The target is a methylated-DNA-(protein)-cysteine S-methyltransferase from Myxococcota; the sequence may be one domain of it.

Target sequence: MAEPAGWAQFYRVVKRIPRGRVATYGQVALAAGKPGAARQVGYAMAALRGTRHAVPWQRVLGARPRGRAGISLLDPMGAAVQRALLEAEGVGFDAQGRVELAEFGWRGPRGAAGRATPPPAPAAPSRSRSRTRGSSGRTRTSRRAPR

Starting binder, a 94-residue minibinder: NKKKKAKEAIKYLEKKLSKEKKKGKISPEKYKKAIESLKELSSAFQSLEPENEEEEKRSFKNFIKAALIIIGVALGKNSKMFKEAKKYLLSLLQ

Folding the sequences together gives this model.
């Protein structure tokens, strides 16, 4: 698969997002060492559609206000697939089609720079989230999503 | 079971899309996108391991909903073929 320079880093970051977790485009860009490249992450995810790959592109969403994320894919067929894939992984969507990042957000590979704005662009550090979602969540679940 | 029904549904939908493409009712580009989306959807559903019957039924309902969206975009919600495919898909939820 031939891709523009730098996209390999995006794919490597996305491959680390666990099943059942999501990240925003800005979070992926930051974790790949390219802060501000959120739009390029979106192009890289879209370019995977219809190709043979092992990248869980469905786990990358757009930031939304109030610590949420949502499907930003403009193609309605792709959007339906993305939602179905995430629901199969156990990711919940609210009535407005948004995902709560406090519940489903990936904290990044190693607790990426404790950003005050956990999801959204950008999103926050990772810890033992695979153990339990609530081991200490009552004090730091209020992440906000810039738009 | 639901996995077998899902495979049969995907084959049915691919056949309907192929017929519309041959008639010139759907562009080659839109046809390709629909087929790719159906394959991705099928793969996701086949990889599920529901813990109980309620999860299995919910997952299958979500599969049907997504398939309806893909087909509706591909064929147009007012087309005869979409209405036929919708009737078929909804019957699988019975």
């Amino acid at each position: 698969m031939a891709e523009p320079a730098g996209w390999a880093q995006f794919y490597r970051v996305v491959k680390r997002i666990p099943r059942g977790r999501v990240a925003t485009y800005g979070q992926v860009a930051l974790a790949a060492g390219k802060p501000g490249a959120a739009r390029q992450v979106g192009y890289a995810m879209a370019a995977l559609r219809g190709t043979r790959h092992a990248v869980p592109w469905q786990r990358v969403l757009g930031a939304r206000p109030r610590g949420r994320a949502g499907i930003s894919l403009l193609d309605p067929m792709g959007a339906a697939v993305q939602r179905a894939l995430l629901e199969a992984e156990g990711v919940g969507f609210d009535a407005q089609g948004r995902v709560e990042l406090a519940e489903f957000g990936w904290r990044g590979p190693r607790g990426a720079a404790g950003r005050a704005t956990p999801p959204p662009a950008p999103a926050a550090p990772s810890r033992s989230r695979s153990r339990t979602r609530g081991s200490s969540g009552r004090t730091r679940t209020s992440r906000r999503a810039p738009r | 079971n639901k996995k077998k029904k899902a495979k049969e549904a995907i084959k049915y939908l691919e056949k309907k899309l192929s017929k519309e493409k041959k008639k010139g009712k759907i562009s080659p580009e839109k046809y390709k996108k629909a087929i790719e989306s159906l394959k991705e959807l099928s793969s996701a559903f086949q990889s599920l391991e529901p813990e109980n019957e309620e999860e299995e039924k919910r997952s299958f309902k979500n599969f049907i909903k997504a398939a309806l969206i893909i087909i509706g975009v591909a064929l147009g919600k007012n087309s005869k073929m979409f209405k036929e495919a919708k009737k078929y898909l909804l019957s699988l939820l019975q």

Every structure and every affinity change below is computed, not measured: the changes reflect how favourably a structure prediction model scores each variant's interface.

## Mutant 1: p.Ile10Leu + p.Ile26Leu + p.Ile35Leu

These three mutations swap one branched aliphatic side chain for another. Ile10 sits in the binder's helix 1, Ile26 in a loop and Ile35 in helix 2, and none of them holds a steady contact with the target. Predicted affinity falls, so the starting design remains the running best. The mutant's placement on the target is too uncertain to read contacts from. Since the old residues don't touch the target, a plausible reason is indirect: leucine has a different shape from isoleucine and may fit less well inside the binder. The three changes can't be separated.

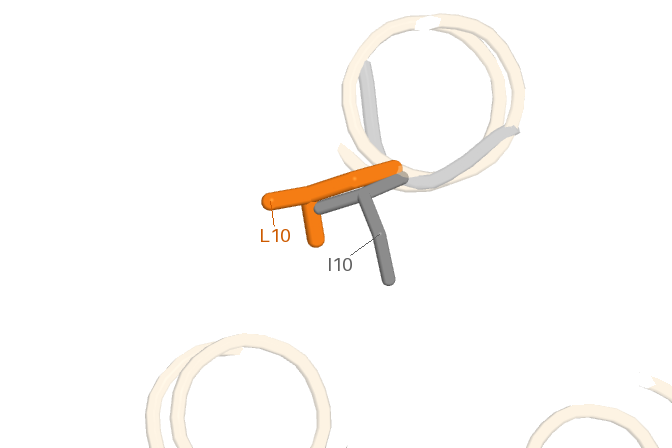
Close-up of p.Ile10Leu laid onto the earlier design's pose, with the old side chain gray, the new one orange and no target residue close enough to be drawn. Here and below, any dashes link polar atoms that lie close in one sampled model; the text follows the consensus of the predictions, so the two can differ.

## Mutant 2: p.Ser59Leu

Ser59 lies in helix 3 of the binder and makes no steady contact with the target. The mutation replaces a small polar side chain with a larger greasy one. It is expected to reduce affinity, and the starting design is kept. The model doesn't settle on a reliable placement for Leu59, so there are no new contacts to credit or blame. Perhaps the added bulk finds no good partner on this background, but the contacts don't explain the drop.

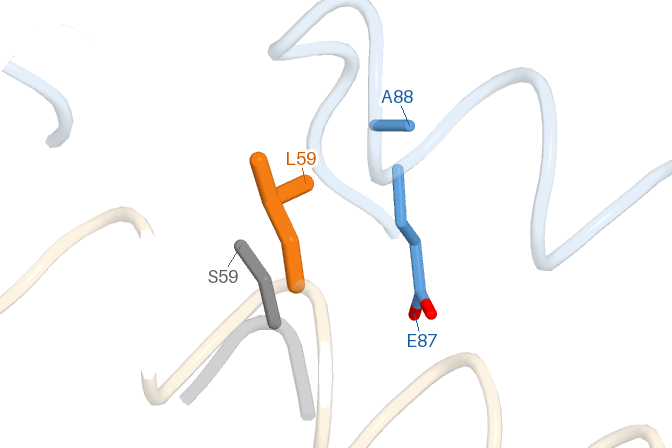
Close-up of p.Ser59Leu near target residues Glu87 and Ala88.

## Mutant 3: p.Leu41Asn + p.Asn62Asp + p.Ala74Thr

All three positions sit at the edge of contact. In helix 2, binder Leu41 grazes target Ala84; in helix 3, Asn62 grazes target Glu87 and Ala74 grazes target Met77. The mutations make position 41 polar, position 62 acidic and position 74 larger and more polar. Predicted affinity falls, and the running best doesn't change. The predicted pose is again unreliable. One likely contributor is the new Asp62, which would bring a negative charge towards the negative Glu87, but the mutant doesn't show how much each mutation costs.

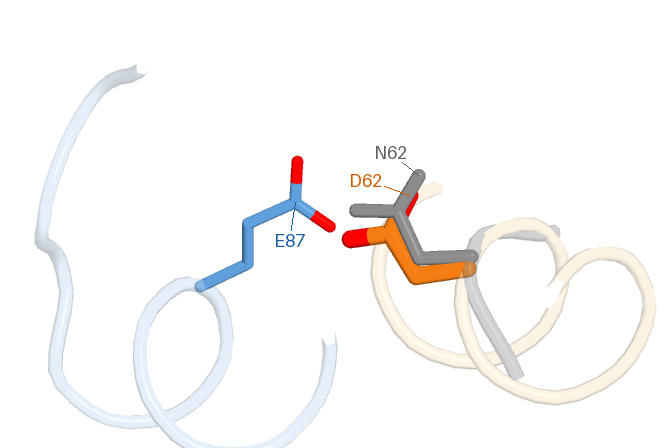
Close-up of p.Asn62Asp laid onto the earlier design's pose, near target Glu87.

## Mutant 4: p.Lys4Glu + p.Lys33Tyr + p.Asn62Ile

Lys4, in helix 1, has no steady target contact. Lys33, in helix 2, only skims target Met77, and Asn62, in helix 3, only skims target Glu87. Here the predicted affinity rises by a large margin, and this mutant becomes the running best. Tyr33 now lies firmly against Met77, and Ile62 nestles against target Ala84 and Glu87, while Glu4 still touches nothing. The likely reason is that an aromatic ring and an aliphatic side chain cover this largely nonpolar surface better than lysine and asparagine do. The mutations arrive together, so their shares of the gain are unknown.

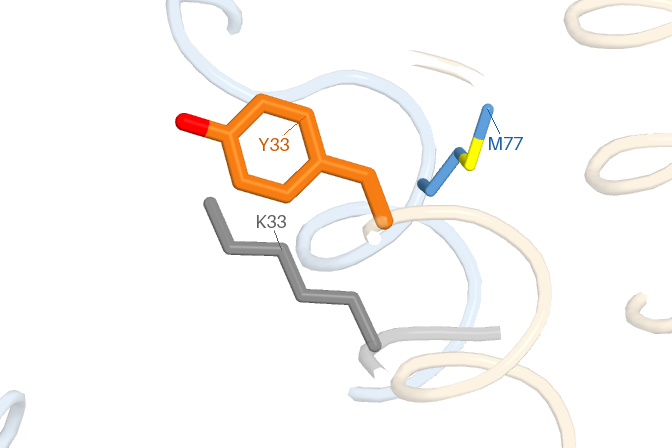
Close-up of p.Lys33Tyr beside target Met77.

## Mutant 5: p.Ile62Glu

This mutation returns to position 62 alone. Ile62 rests against target Ala84 and Glu87, and glutamate would put a charged side chain in its place. Predicted affinity falls steeply, and mutant 4 stays the running best. The model no longer finds a trustworthy pose. Glutamate gives up the greasy contact with Ala84 and probably meets repulsion from Glu87, which carries the same charge. Because nothing else changes, the loss can be pinned on this one substitution.

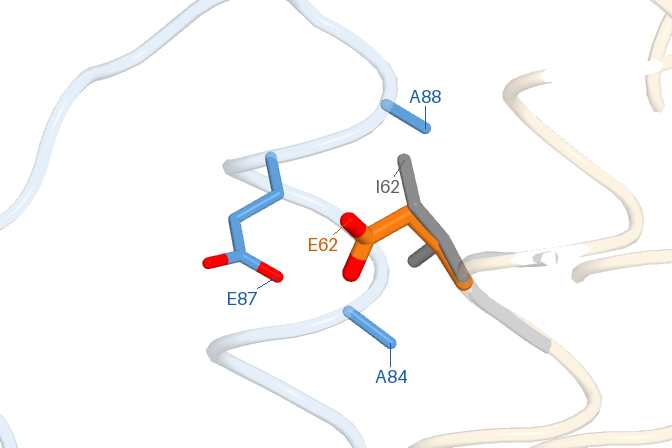
Close-up of p.Ile62Glu laid onto the earlier design's pose, with target residues Ala84, Glu87 and Ala88.

## Mutant 6: p.Ala44Ile

Ala44, in helix 2, sits against target Leu85. Isoleucine keeps the position nonpolar but adds bulk. Predicted affinity is essentially unchanged, so the mutation isn't carried forward. Ile44 contacts the same Leu85 and picks up no further partner, which probably explains why the extra size brings no benefit. The site appears to tolerate either side chain.

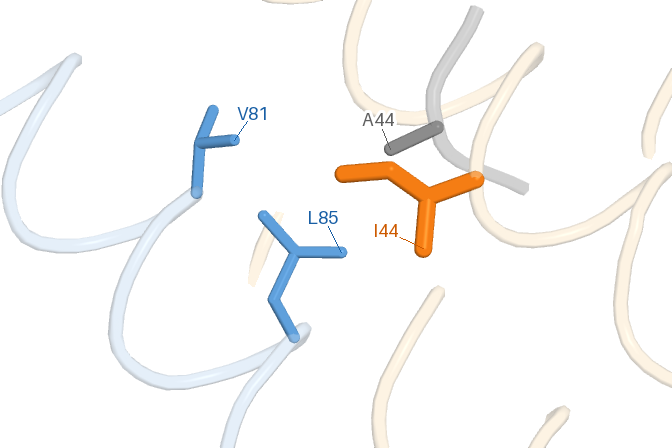
Close-up of p.Ala44Ile near target residues Val81 and Leu85.

## Mutant 7: p.Ala66Glu

Ala66 is in helix 3, where its small side chain rests against target Ala80. Glutamate is both longer and charged. The mutation is expected to reduce affinity severely, and the running best holds. No dependable pose emerges for the mutant. The inference is simple: a charged side chain is poorly suited to a tight, nonpolar spot facing an alanine.

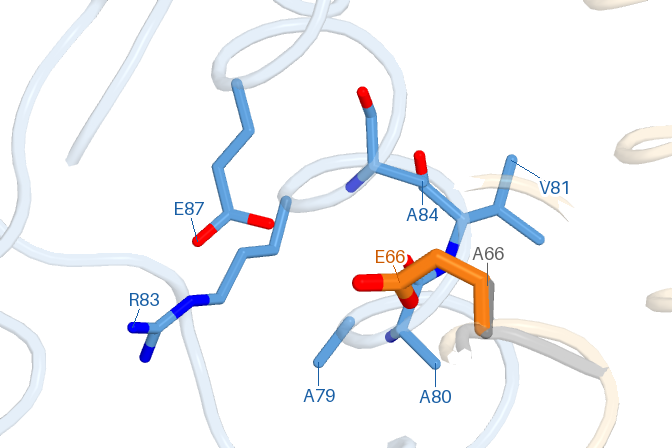
Close-up of p.Ala66Glu laid onto the earlier design's pose, with target residues Ala79, Ala80, Val81, Arg83, Ala84 and Glu87.

## Mutant 8: p.Leu41Pro + p.Ile69Phe + p.Ile70Leu

Leu41, in helix 2, makes slight contact with target Val81 and Ala84. In helix 3, Ile69 sits against target Ala80 and Ile70 against target Met77. Predicted affinity drops sharply, leaving the running best in place. The contacts of Pro41, Phe69 and Leu70 can't be read, because the pose is not reliable. Proline is a strong suspect, since it disrupts helices and position 41 lies within one, but the larger Phe69 could also contribute. This mutant alone can't divide the blame.

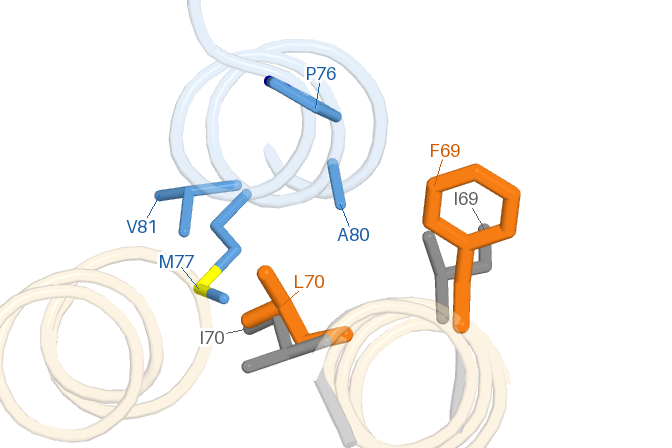
Close-up of p.Ile69Phe and p.Ile70Leu laid onto the earlier design's pose, with target residues Pro76, Met77, Ala80 and Val81.

## Mutant 9: p.Lys39Glu

Lys39 is in helix 2 and has no steady contact with the target. The mutation reverses its charge. Predicted affinity rises, and the mutant becomes the running best. Glu39 doesn't touch the target either; the visible change is next door, where binder Glu40 gains a hydrogen bond to target Trp57. That bond may account for part of the improvement, but the contacts don't show how position 39 brings it about.

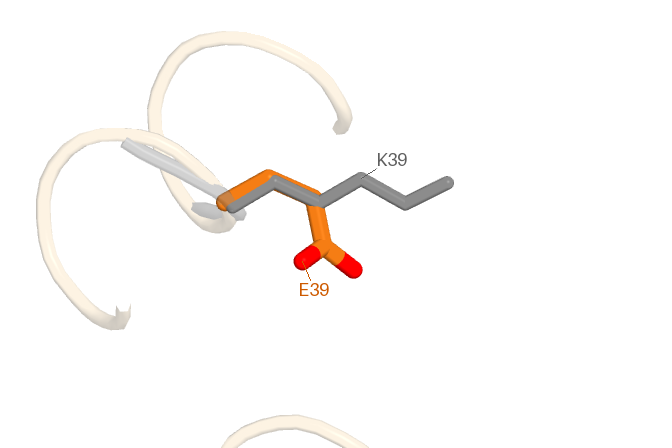
Close-up of p.Lys39Glu, with the old binder laid onto the new pose and no target residue close enough to be drawn.

## Mutant 10: p.Ala66Phe

Position 66 comes up again, this time with a large aromatic side chain instead of a charged one. In the current running best, Ala66 makes only light contact with target Ala80 and Ala84. Predicted affinity falls heavily, and mutant 9 remains the running best. The pose is lost here too. Phenylalanine is nonpolar, so charge can't be the problem; its size probably is. Together with p.Ala66Glu, this suggests that the site has little room.

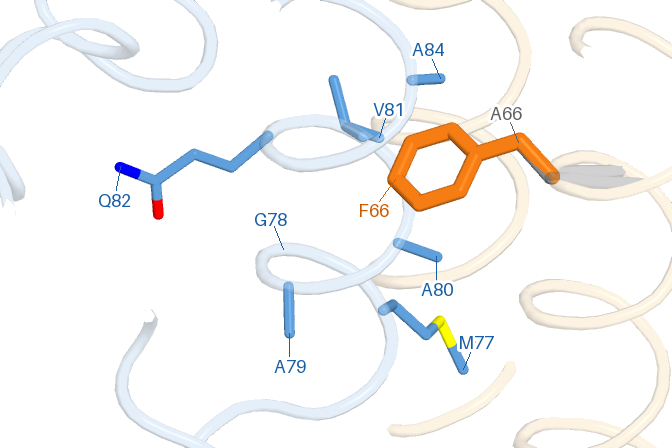
Close-up of p.Ala66Phe laid onto the earlier design's pose, with target residues Met77, Gly78, Ala79, Ala80, Val81, Gln82 and Ala84.

## Mutant 11: p.Ser59Leu

This is the same mutation as in mutant 2, now made on a background that carries Glu4, Tyr33, Glu39 and Ile62. Ser59 still has no steady target contact. This time the mutation is expected to enhance affinity, and the result becomes the running best. Leu59 settles against target Ala88, and binder Lys65 forms a salt bridge with target Glu87. A nonpolar side chain plausibly suits Ala88 better than serine does. The opposite result in mutant 2 shows that the benefit depends on the background, though not which earlier mutation matters.

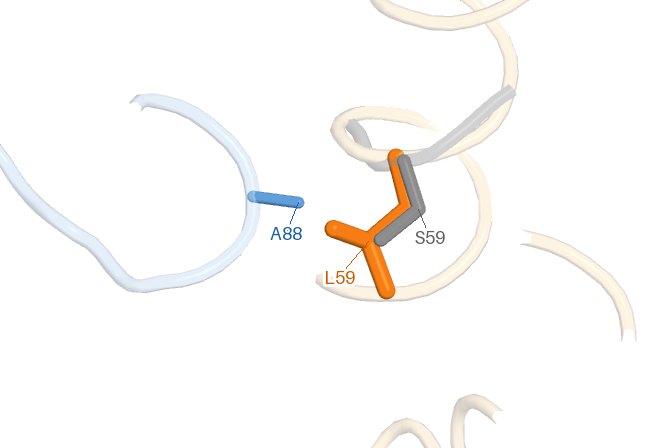
Close-up of p.Ser59Leu beside target Ala88.

## Mutant 12: p.Ser43Glu

Ser43, in helix 2, has no steady contact with the target. Glutamate adds length and a negative charge. Predicted affinity barely moves, so the running best is kept. Glu43 makes no steady contact either, which fits the flat result: the new charge seems to have no partner on the target.

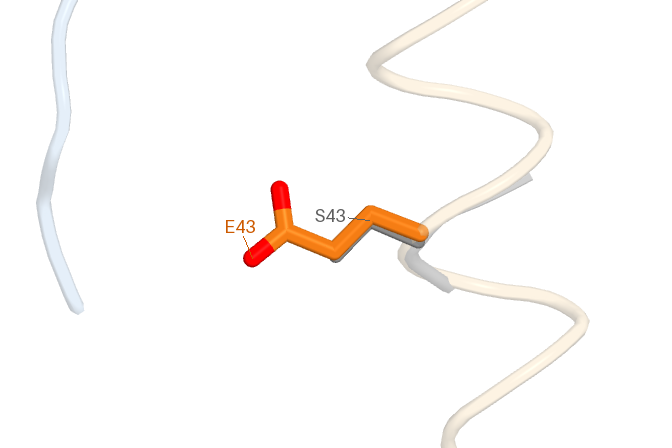
Close-up of p.Ser43Glu, with no target residue close enough to be drawn.

## Mutant 13: p.Tyr33Phe + p.Glu36Asp + p.Leu59Met

Each of these mutations is conservative. Tyr33 lies against target Met77, Glu36 lightly touches target Gly50, and Leu59 sits against target Ala88. Predicted affinity nevertheless falls severely, and mutant 11 stays the running best. There is no reliable pose from which to read the new contacts. Phe33 lacks tyrosine's hydroxyl, Asp36 is shorter than glutamate, and Met59 is more flexible than leucine; any of these might matter, and the contacts don't say which.

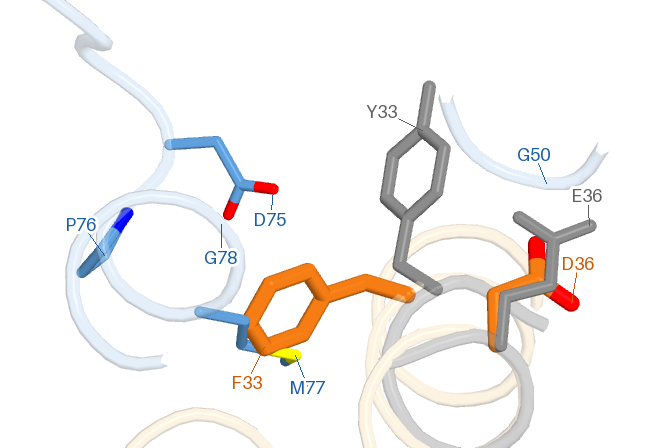
Close-up of p.Tyr33Phe and p.Glu36Asp laid onto the earlier design's pose, with target residues Gly50, Asp75, Pro76, Met77 and Gly78.

## Mutant 14: p.Glu8Lys + p.Ser37Lys + p.Glu54Lys

Glu8, in helix 1, and Glu54, in helix 3, have no steady target contact. Ser37, in helix 2, hydrogen-bonds to target Arg49. All three become lysine. Predicted affinity is about level with the running best, which is retained. Lys37 now lies along target Met77 and Val81, while binder Glu40 loses its salt bridge with Arg49. The new nonpolar contact probably offsets the lost polar ones. Lys8 and Lys54 remain clear of the target.

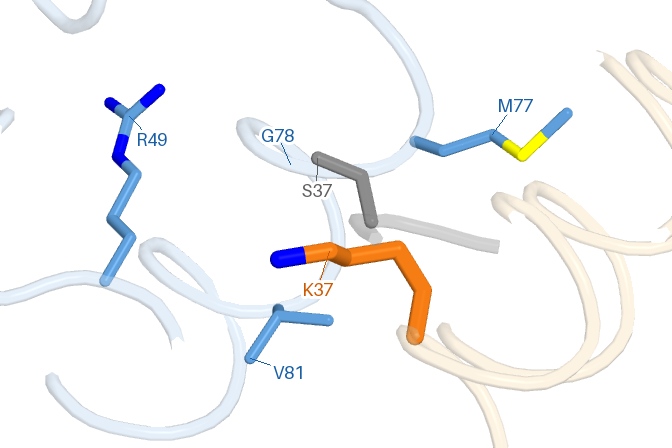
Close-up of p.Ser37Lys with target residues Arg49, Met77, Gly78 and Val81.

## Mutant 15: p.Ser37Lys

Here the position 37 mutation stands alone, again replacing a serine that hydrogen-bonds to target Arg49. Predicted affinity is once more practically unchanged, and mutant 11 remains the running best. Lys37 again contacts Met77 and Val81, sits near the like-charged Arg49, and coincides with the loss of the Glu40–Arg49 salt bridge. This supports the idea of an even trade: lysine's long carbon chain gains contact while its charge sits awkwardly beside arginine.

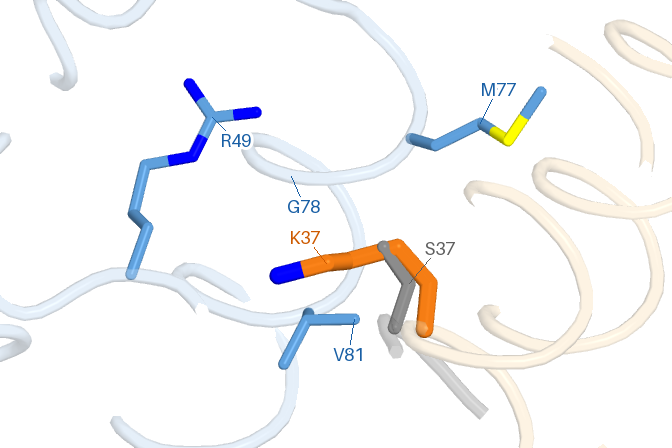
Close-up of p.Ser37Lys alone, with target residues Arg49, Met77, Gly78 and Val81.

## The overall best

Mutant 11 finishes as the best design. It carries p.Lys4Glu + p.Lys33Tyr + p.Lys39Glu + p.Ser59Leu + p.Asn62Ile, and its predicted affinity is far above that of the starting design.

Final binder sequence: NKKEKAKEAIKYLEKKLSKEKKKGKISPEKYKYAIESLEELSSAFQSLEPENEEEEKRLFKIFIKAALIIIGVALGKNSKMFKEAKKYLLSLLQ

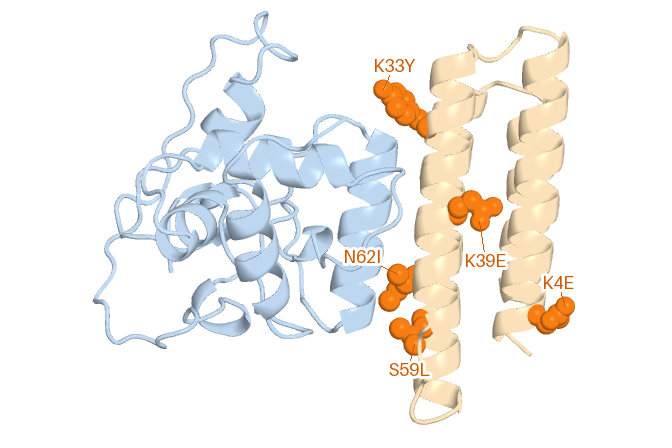
The whole final complex, with the target pale blue, the binder pale orange and the side chains that differ from the start shown as orange spheres.

## What this target wants from a binder

The predictions favor a nonpolar centre with charged partners around it. Target Met77 is the main hub, met by binder Lys30, Tyr33, Ala34, Ile70 and Val73. Nearby, Ile69 covers Ala80, Ile62 covers Ala84, and Leu59 covers Ala88. Position 62 favors an aliphatic side chain; glutamate is clearly unfavorable there. Position 66 favors small alanine, as both glutamate and phenylalanine fail. Leucine at 59 looks useful only on the improved background.

At the rim, acidic Glu40 pairs with target Arg49 and Trp57, basic Lys65 pairs with Glu87, and the Arg58 side chain hydrogen-bonds to the backbone of Glu87 and Ala88. Position 37 accepts serine or lysine, and position 44 accepts alanine or isoleucine.

The predictions advise against acid facing Glu87 and bulk at position 66. Proline at 41, and changes to Tyr33, Glu36, Ile69 or Ile70, also call for caution, but those mutations were only tested in groups, so their individual costs remain open.